# Design review: a minibinder against a Pseudomonadota protein-tyrosine-phosphatase

The binder covers a surface made mostly of loops, where tyrosine and histidine rings lie near a methionine and a cluster of aspartates. This surface belongs to a protein-tyrosine-phosphatase from Pseudomonadota, and the sequence shown may be one domain of the protein.

Target sequence: MVTPGDSVQTRILLVCMGNICRSPMAHGMVRHRLRELRWQERVAVDSAGTHGYHAGSAPDERAQAATARRGIDISDLRARAVAAEDFTRFDLILAMDEDNLASLREAAAVEYRQKIHLFMEYAAGDAGRSVPDPYYGGPIGFERVLDMVEEATEGLLQRLQAGFDER

Starting binder, 81 residues: GEAELREIVENMRKEARLILYLARTGAGSKEEIAWRLADFKYNYKQLRRMYERDPEKYRDILKDFLEESDRFLAEIKKLLQ

This is the structural model for those sequences.
């Protein structure tokens, strides 16, 4: 039973394959922006992977370096696999790419599928539908991921703000 | 661009050689080989989709690599049995 006084209104889960590159960068960006807006008591954010191979690991060093260049520290994050309870606990589950989306939809009971979307659906109109995996690329790939993540984050925040204003 | 895709391909070739080395010599644990292979397969699938959408554009960069990767995946499967 949820007690009175729980101020969290929206719980968001960000998902990629391993939870060491894309979803930690997205997690850090969203968390950073929520703190800037002072929304951290109203919106909770977490991240996970469709695969558990990296469970317990910190984010990829290159992902950490890229976010650090933008003033965002993700060194505290630890990889984990998506768990069954995530589908009931989170209000919005955002996949980095179409393969992540398909995996989440396969794992979810039908009634939870309406909360599972591509993260880039929140980007303004011209972003790609998927955030590419930067693992085998160079530093430019990580910066491109962060540019995409930032665009989607801003759209997500605008959507959340509109929901707050309607109350 | 083309240069970045060629870099990805070359890094994946290096990874395939490393995975084979680890499997053949016993230098790598089954757990390490499994996650390296999972990451390789994931990216291989993305590159195969890219090639299939526009084979003319990607033939010079991807065709030989995808064929090499098919052989690698068959070989590693045998080594891990």
């Amino acid at each position: 039973m949820v007690t009175p006084g729980d101020s969290v209104q929206t719980r968001i889960l960000l998902v990629c394959m391993g939870n060491i590159c894309r979803s930690p960068m997205a997690h850090g960006m969203v968390r950073h922006r929520l703190r800037e807006l002072r929304w951290q008591e109203r919106v909770a954010v977490d991240s996970a992977g469709t695969h558990g191979y990296h469970a317990g690991s910190a984010p990829d060093e290159r992902a950490q370096a890229a976010t650090a260049r933008r003033g965002i520290d993700i060194s505290d994050l630890r990889a984990r696999a998506v768990a069954a309870e995530d589908f009931t606990r989170f209000d919005l589950i955002l996949a980095m790419d179409e393969d992540n989306l398909a995996s989440l939809r396969e794992a979810a009971a039908v009634e939870y599928r309406q909360k599972i979307h591509l993260f880039m659906e929140y980007a303004a109109g011209d972003a790609g539908r998927s955030v590419p995996d930067p693992y085998y690329g160079g530093p430019i790939g990580f910066e491109r991921v962060l540019d995409m993540v930032e665009e989607a984050t801003e759209g997500l925040l605008q959507r959340l703000q509109a929901g707050f204003d309607e109350r | 661009g083309e240069a970045e895709l060629r870099e990805i391909v070359e890094n994946m070739r290096k990874e395939a050689r490393l995975i084979l080395y680890l499997a053949r010599t016993g230098a790598g644990s089954k757990e390490e080989i499994a996650w390296r292979l999972a990451d390789f397969k994931y990216n291989y699938k993305q590159l195969r989709r890219m090639y299939e959408r526009d084979p003319e554009k990607y033939r010079d960069i991807l065709k030989d690599f995808l064929e090499e990767s098919d052989r690698f995946l068959a070989e590693i499967k045998k080594l891990l049995q």

All structures and all gains or losses in binding described here are computed, and none has been checked by experiment.

In the starting design, binder helix 1 surrounds target Tyr136 with Ile8, Asn11, Met12 and Glu15. Binder helix 2 sets Trp35 against target Tyr53 and His54, and presents Tyr42, Asn43, Gln46 and Arg49 to target Asp97, Asp99 and Asp133. Each mutant is built on and compared with the reference, meaning the best design so far.

1. Glu31Asp + Lys45Arg is predicted to boost binding and becomes the reference. On binder helix 2, Lys45 only grazes target Asp99, whereas Arg45 forms a salt bridge with it. Binder position 31 goes from no stable contact to brushing target His51 and Tyr53. Arginine's broad guanidinium group suits a carboxylate and may explain the gain, but neither substitution is tested alone.

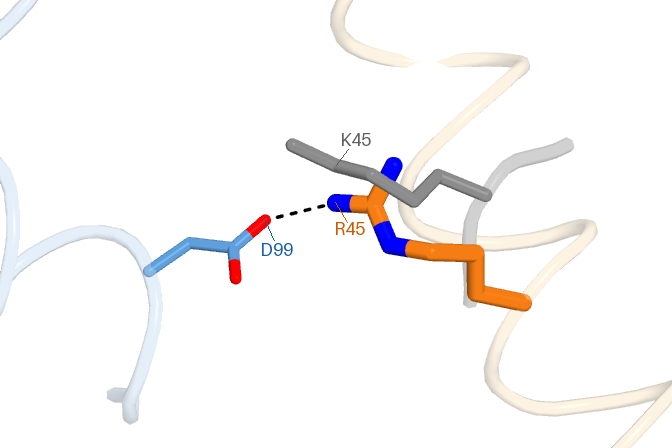
Lys45Arg beside target Asp99, with the old side chain in gray, the new one in orange and the target in blue. Only one of the repeated predictions is pictured each time, with dashes for its possible hydrogen bonds; the discussion ignores those that don't recur across predictions.

2. Ala3Glu + Glu7Leu + Asp31Glu ranks higher, and all three substitutions are carried forward. Binder position 3 has no lasting target contact before or after, and position 7 stays at the fringe of target Tyr136, Gly137 and Gly138. The restored Glu31 now rests against target Tyr53 and hydrogen-bonds to its backbone. Its extra reach may help, although the same glutamate makes no stable contact in the starting design, so the source of the gain is uncertain.

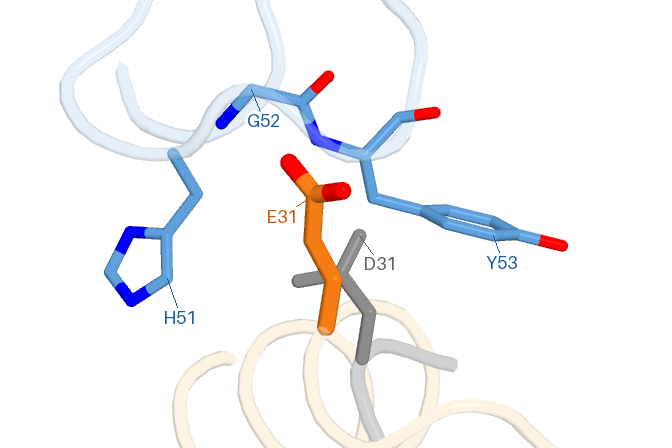
Asp31Glu with target His51, Gly52 and Tyr53.

3. Glu4Ser + Glu31Val is far less likely to bind, by the model, and is set aside. In the reference, binder Glu4 skims target Gly138, Ile140 and Gly141, while Glu31 bonds to the backbone of target Tyr53. A valine side chain cannot make that bond, but the mutant has no reliably modelled complex to show which substitution matters.

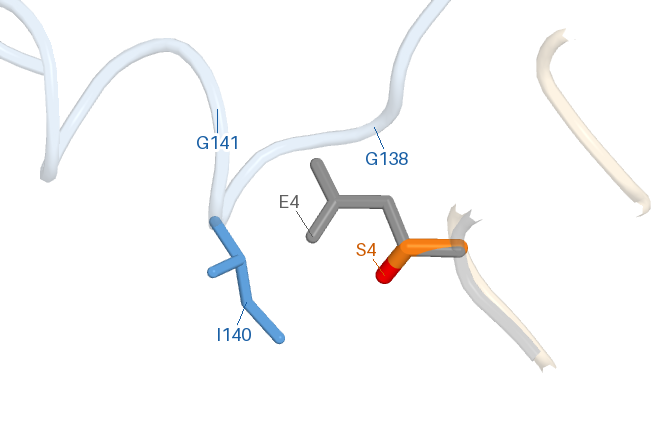
Glu4Ser, overlaid on the reference pose, with target Gly138, Ile140 and Gly141.

4. Glu32Gly is predicted to weaken binding sharply, so the reference stands. Binder Glu32 lies against target Tyr53 and hydrogen-bonds to it. The mutant cannot be placed with confidence, but glycine removes the side chain behind both contacts and may also loosen helix 2.

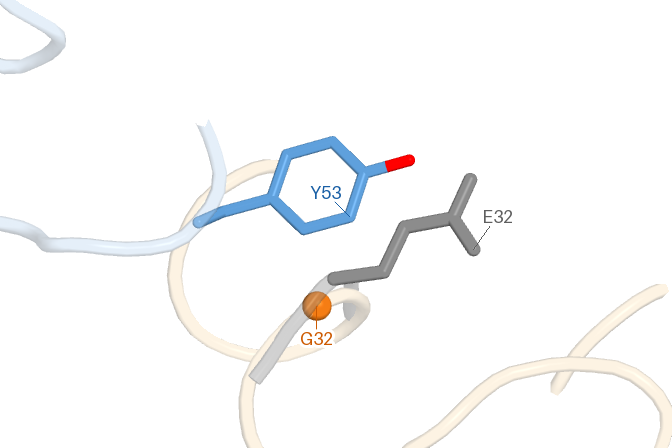
Glu32Gly, overlaid on the reference pose, with target Tyr53.

5. Ile8Met + Glu31Thr ranks far lower and is dropped. Binder Met8 only brushes target Tyr136, where isoleucine sits firmly, and Thr31 loses glutamate's hold on target Tyr53. Other contacts rearrange: binder Glu32 leaves target Tyr53, while binder Glu4 regains a salt bridge with target Arg144. A looser fit at both tyrosines is a plausible cause, though the two substitutions cannot be separated.

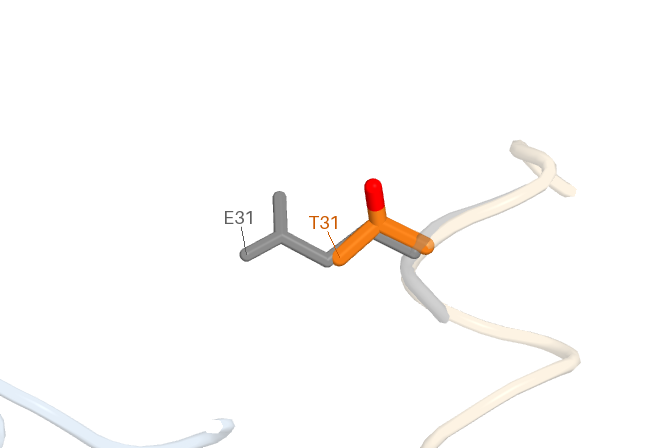
Glu31Thr, with the reference binder overlaid on the mutant's pose and no target residue near enough to draw.

6. With Glu4Arg, predicted affinity is much lower, and the reference is unchanged. Binder Glu4 makes only glancing contact around target Gly138, and the mutant's placement is uncertain. Because Glu4 pairs with target Arg144 in some designs, repulsion between the two arginines is one possible explanation.

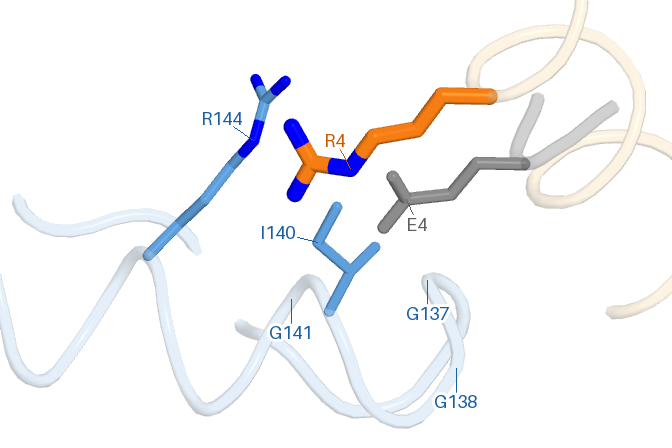
Glu4Arg with target Gly137, Gly138, Ile140, Gly141 and Arg144.

7. Gln46Trp is predicted to diminish binding greatly and is not kept. Binder Gln46 just reaches target Glu98, and no dependable pose emerges with tryptophan. So light a contact does not explain the loss, though a bulky ring may fit poorly along this acidic edge.

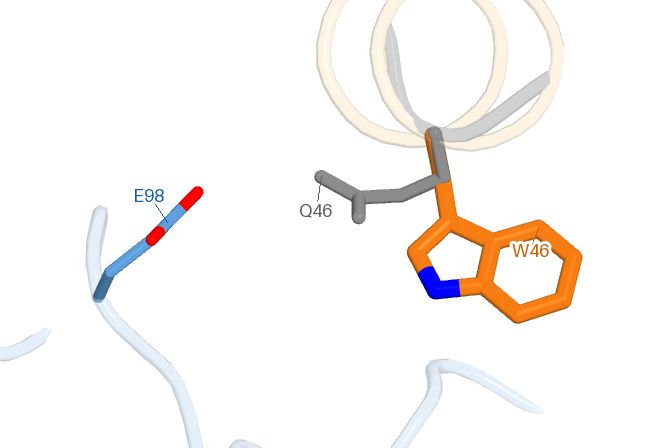
Gln46Trp, overlaid on the reference pose, with target Glu98.

8. Ile8Phe + Glu15Tyr + Arg49His ranks far lower, leaving the reference in place. Binder Ile8 and Glu15 flank target Tyr136, and binder Arg49 forms a salt bridge with target Glu98. Two new rings could crowd the tyrosine, and a shorter, mostly neutral histidine would probably lose the bridge. Without a trustworthy mutant pose, both ideas remain inferences.

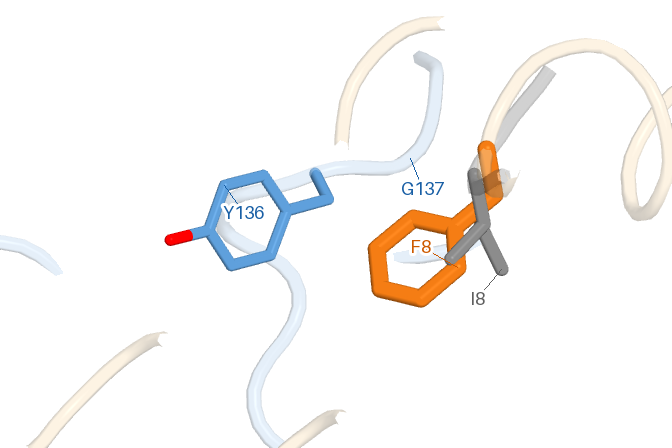
Ile8Phe, overlaid on the reference pose, with target Tyr136 and Gly137.

9. Ile8Leu + Met12Arg + Glu31Lys is much less likely to bind, by the model, and is discarded. Binder Ile8 and Met12 give target Tyr136 a hydrophobic seat, and binder Glu31 engages target Tyr53. The new contacts are unresolved, but reshaping the seat, putting a charge in it or reversing the charge at position 31 could each contribute.

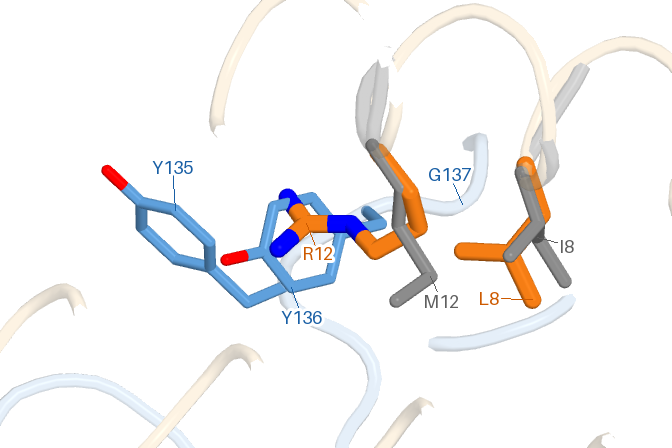
Ile8Leu + Met12Arg, overlaid on the reference pose, with target Tyr135, Tyr136 and Gly137.

10. For Arg36Tyr + Tyr42Lys, predicted affinity is far lower, and neither substitution is retained. Binder Arg36 has only slight contact with target Tyr135 and Tyr136, whereas Tyr42 lies across target Asp97, Asp99 and Asp133. Lysine might seem a match for those acids, yet the mutant finds no convincing pose. The ring's shape may matter more than charge, although position 36 could also be responsible.

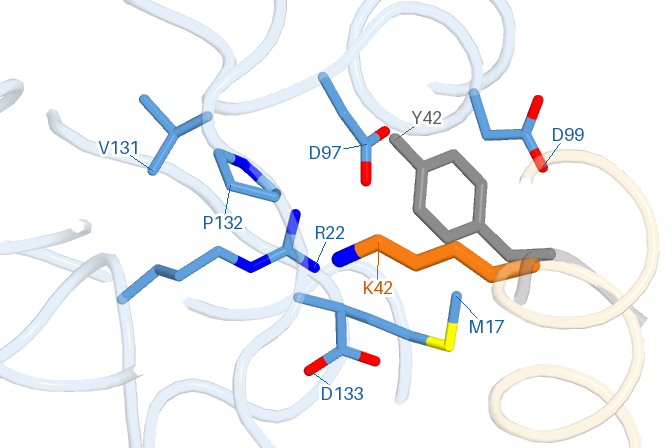
Tyr42Lys, overlaid on the reference pose, with target residues including Met17, Arg22, Asp97, Asp99 and Asp133.

11. Glu32Leu is predicted to weaken binding severely, so glutamate stays. Leucine favors helices and could in principle lean on target Tyr53, but it cannot reproduce glutamate's hydrogen bond, and the complex is not modelled with confidence. Together with Glu32Gly, this suggests that binder position 32 depends on polarity or charge as well as size.

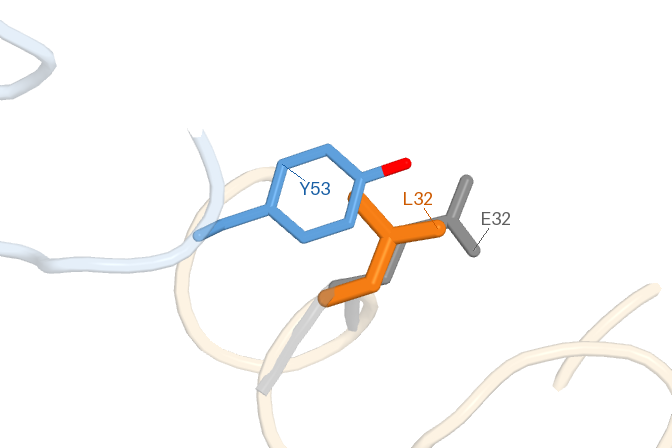
Glu32Leu, overlaid on the reference pose, with target Tyr53.

12. Asn11Tyr ranks much lower and is set aside. Binder Asn11 nestles against target Tyr136 and hydrogen-bonds to its backbone. The mutant's contacts cannot be assigned, but a backbone bond demands close spacing that the much longer tyrosine probably cannot keep.

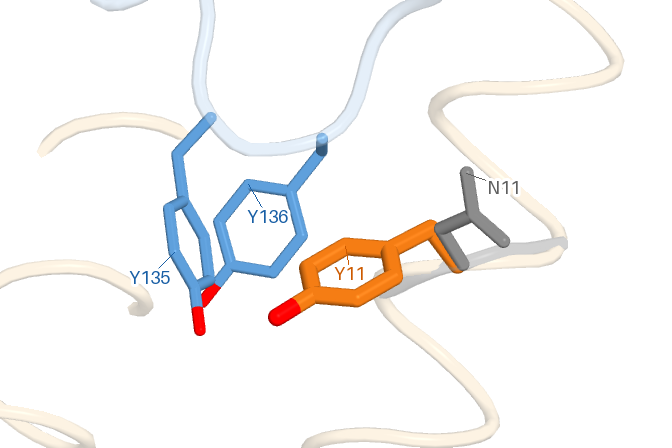
Asn11Tyr, overlaid on the reference pose, with target Tyr135 and Tyr136.

13. Ala38Asp is predicted to diminish binding sharply, and the reference holds. Binder Ala38 sits against target Met17 and His51. Aspartate keeps the methionine contact and hydrogen-bonds to the histidine, but binder Glu31 loses its bond to target Tyr53 and binder Arg49 its bridge to target Glu98. Burying a carboxylate beside methionine probably costs more than the new bond returns.

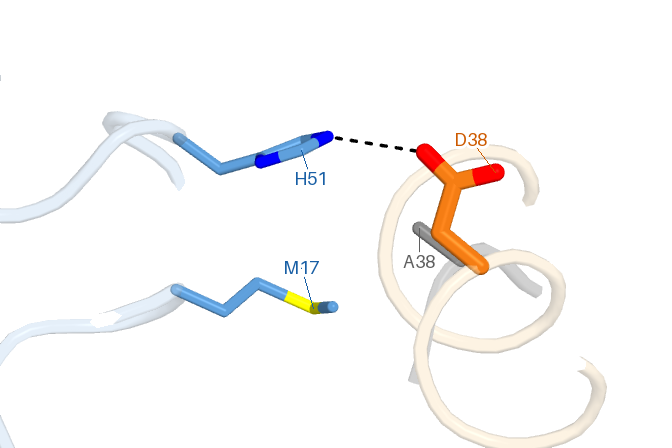
Ala38Asp with target Met17 and His51.

14. Asn11Asp + Glu31Asp + Phe40Tyr is far less likely to bind, by the model, and is dropped. Binder Asn11 and Glu31 bond to the backbones of target Tyr136 and Tyr53 respectively, while binder Phe40 grazes Tyr136. No clear pose emerges for the mutant. Since Asp31 is tolerated in mutant 1, losing asparagine's hydrogen-bond donor is a reasonable suspect, but that change is not isolated.

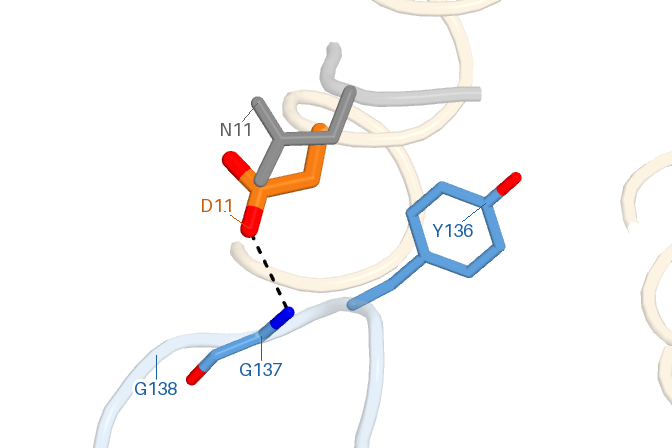
Asn11Asp with target Tyr136, Gly137 and Gly138.

15. Asp39His is predicted to strengthen binding greatly and becomes the reference. Binder Asp39 contacts and hydrogen-bonds to target Tyr136, but holds its negative charge close to target Asp133. His39 instead hydrogen-bonds to Asp133 and fits against target Met17, Tyr135 and Tyr136. Nearby, binder Tyr42 regains contact with target Met17 and a hydrogen bond to target Asp97. Replacing repulsion with a bond and a well-fitted ring appears to outweigh the losses, which include binder Glu31's backbone bond and Arg49's bridge to target Glu98.

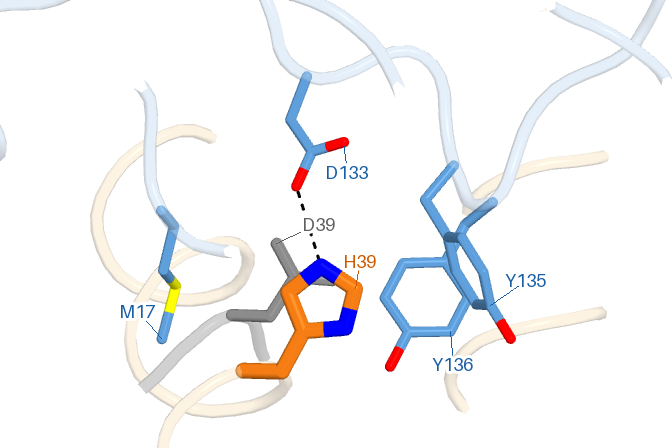
Asp39His with target Met17, Asp133, Tyr135 and Tyr136.

16. His39Phe ranks far lower, so histidine is kept. Binder Phe39 touches the same target residues but cannot hydrogen-bond to Asp133, and the salt bridge from binder Arg45 to target Asp99 also disappears. A ring alone seems insufficient here, probably because the target carboxylate needs a polar partner when covered.

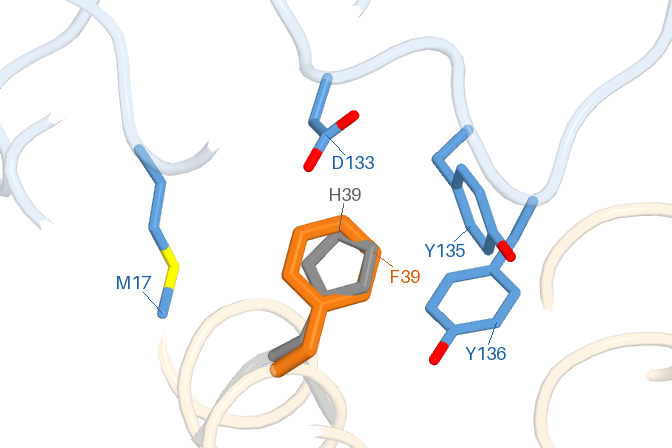
His39Phe with target Met17, Asp133, Tyr135 and Tyr136.

17. With Glu4Tyr, predicted affinity is lower, and the reference stays. Binder Glu4 now rests on target Gly137 and hydrogen-bonds to the backbone of Gly138. Tyrosine spreads over target Gly137, Ile140, Gly141 and Arg144 but gives up that bond, and binder Arg45 again loses its salt bridge. Broader contact apparently does not repay the lost polar interactions.

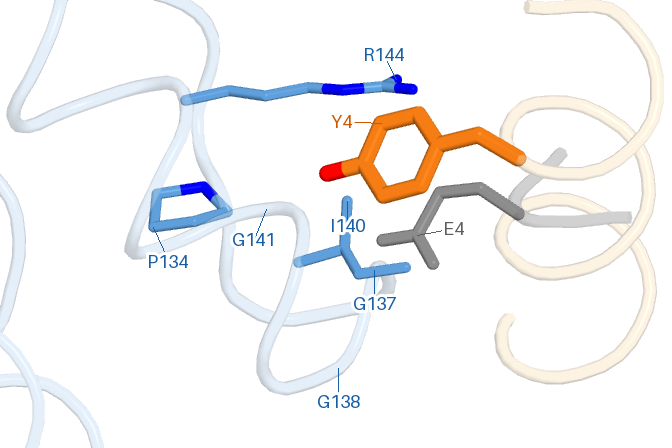
Glu4Tyr with target Pro134, Gly137, Gly138, Ile140, Gly141 and Arg144.

18. Glu15Ser + Glu31Arg is predicted to weaken binding and is not adopted. Binder Ser15 keeps the contact with target Tyr136 and adds a hydrogen bond, while Arg31 trades resting against target Tyr53 for a bond to its backbone. However, binder Glu4 and Leu7 leave target Gly137, and Glu4 swaps its bond to target Gly138 for a bridge to Arg144. That shift may offset the new bonds, but the contacts do not settle the cause.

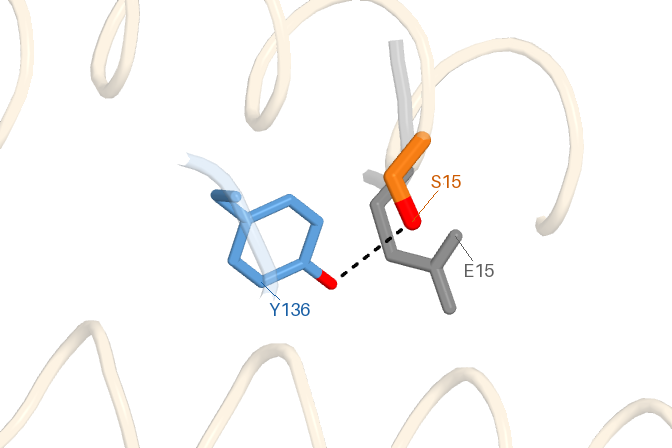
Glu15Ser with target Tyr136.

The best design overall is mutant 15, which ranks far higher than the start and has a confidently modelled interface. It carries Ala3Glu + Glu7Leu + Asp39His + Lys45Arg, with position 31 back at its original glutamate.

Final binder: GEEELRLIVENMRKEARLILYLARTGAGSKEEIAWRLAHFKYNYRQLRRMYERDPEKYRDILKDFLEESDRFLAEIKKLLQ

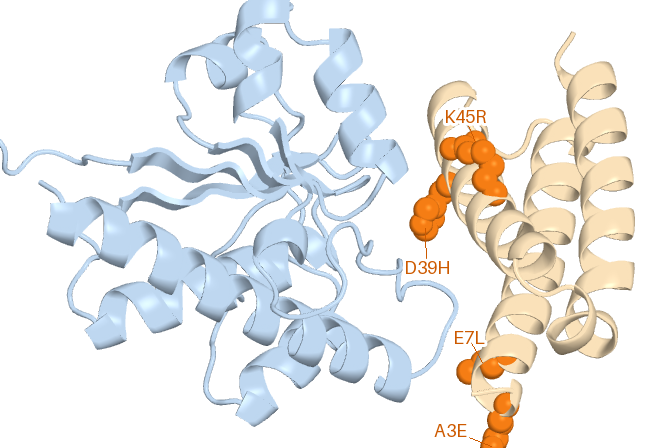
The whole final complex, with the target in pale blue, the binder in pale orange and side chains that differ from the start as orange spheres.

The predictions favor a binder that holds target Tyr136 and Tyr53 while giving the target's aspartates polar partners. The clearest preference is at binder position 39, where histidine supplies both a ring and a hydrogen bond to target Asp133, and ranks far above aspartate or phenylalanine. Binder Tyr42, Asn43 and Gln46 extend this polar network, and Arg45 and Arg49 pair with target Asp99, although their separate contributions are less certain.

Around target Tyr136, the favored binder keeps hydrophobic Ile8 and Met12, the compact amide of Asn11, and Glu15, with Glu4 beside the adjoining glycines. Around target Tyr53, it keeps Glu31 and Glu32, of which only Glu32 is tested alone. Binder Trp35, never varied, provides a broad aromatic surface there, and small, uncharged Ala38 is preferred to aspartate.

The predictions argue against negative charge at binder positions 38 and 39, large aromatics at 4, 11 and 46, arginine at 4, and glycine or leucine at 32. They also show that an added contact can accompany a lower rank when established ones are lost elsewhere.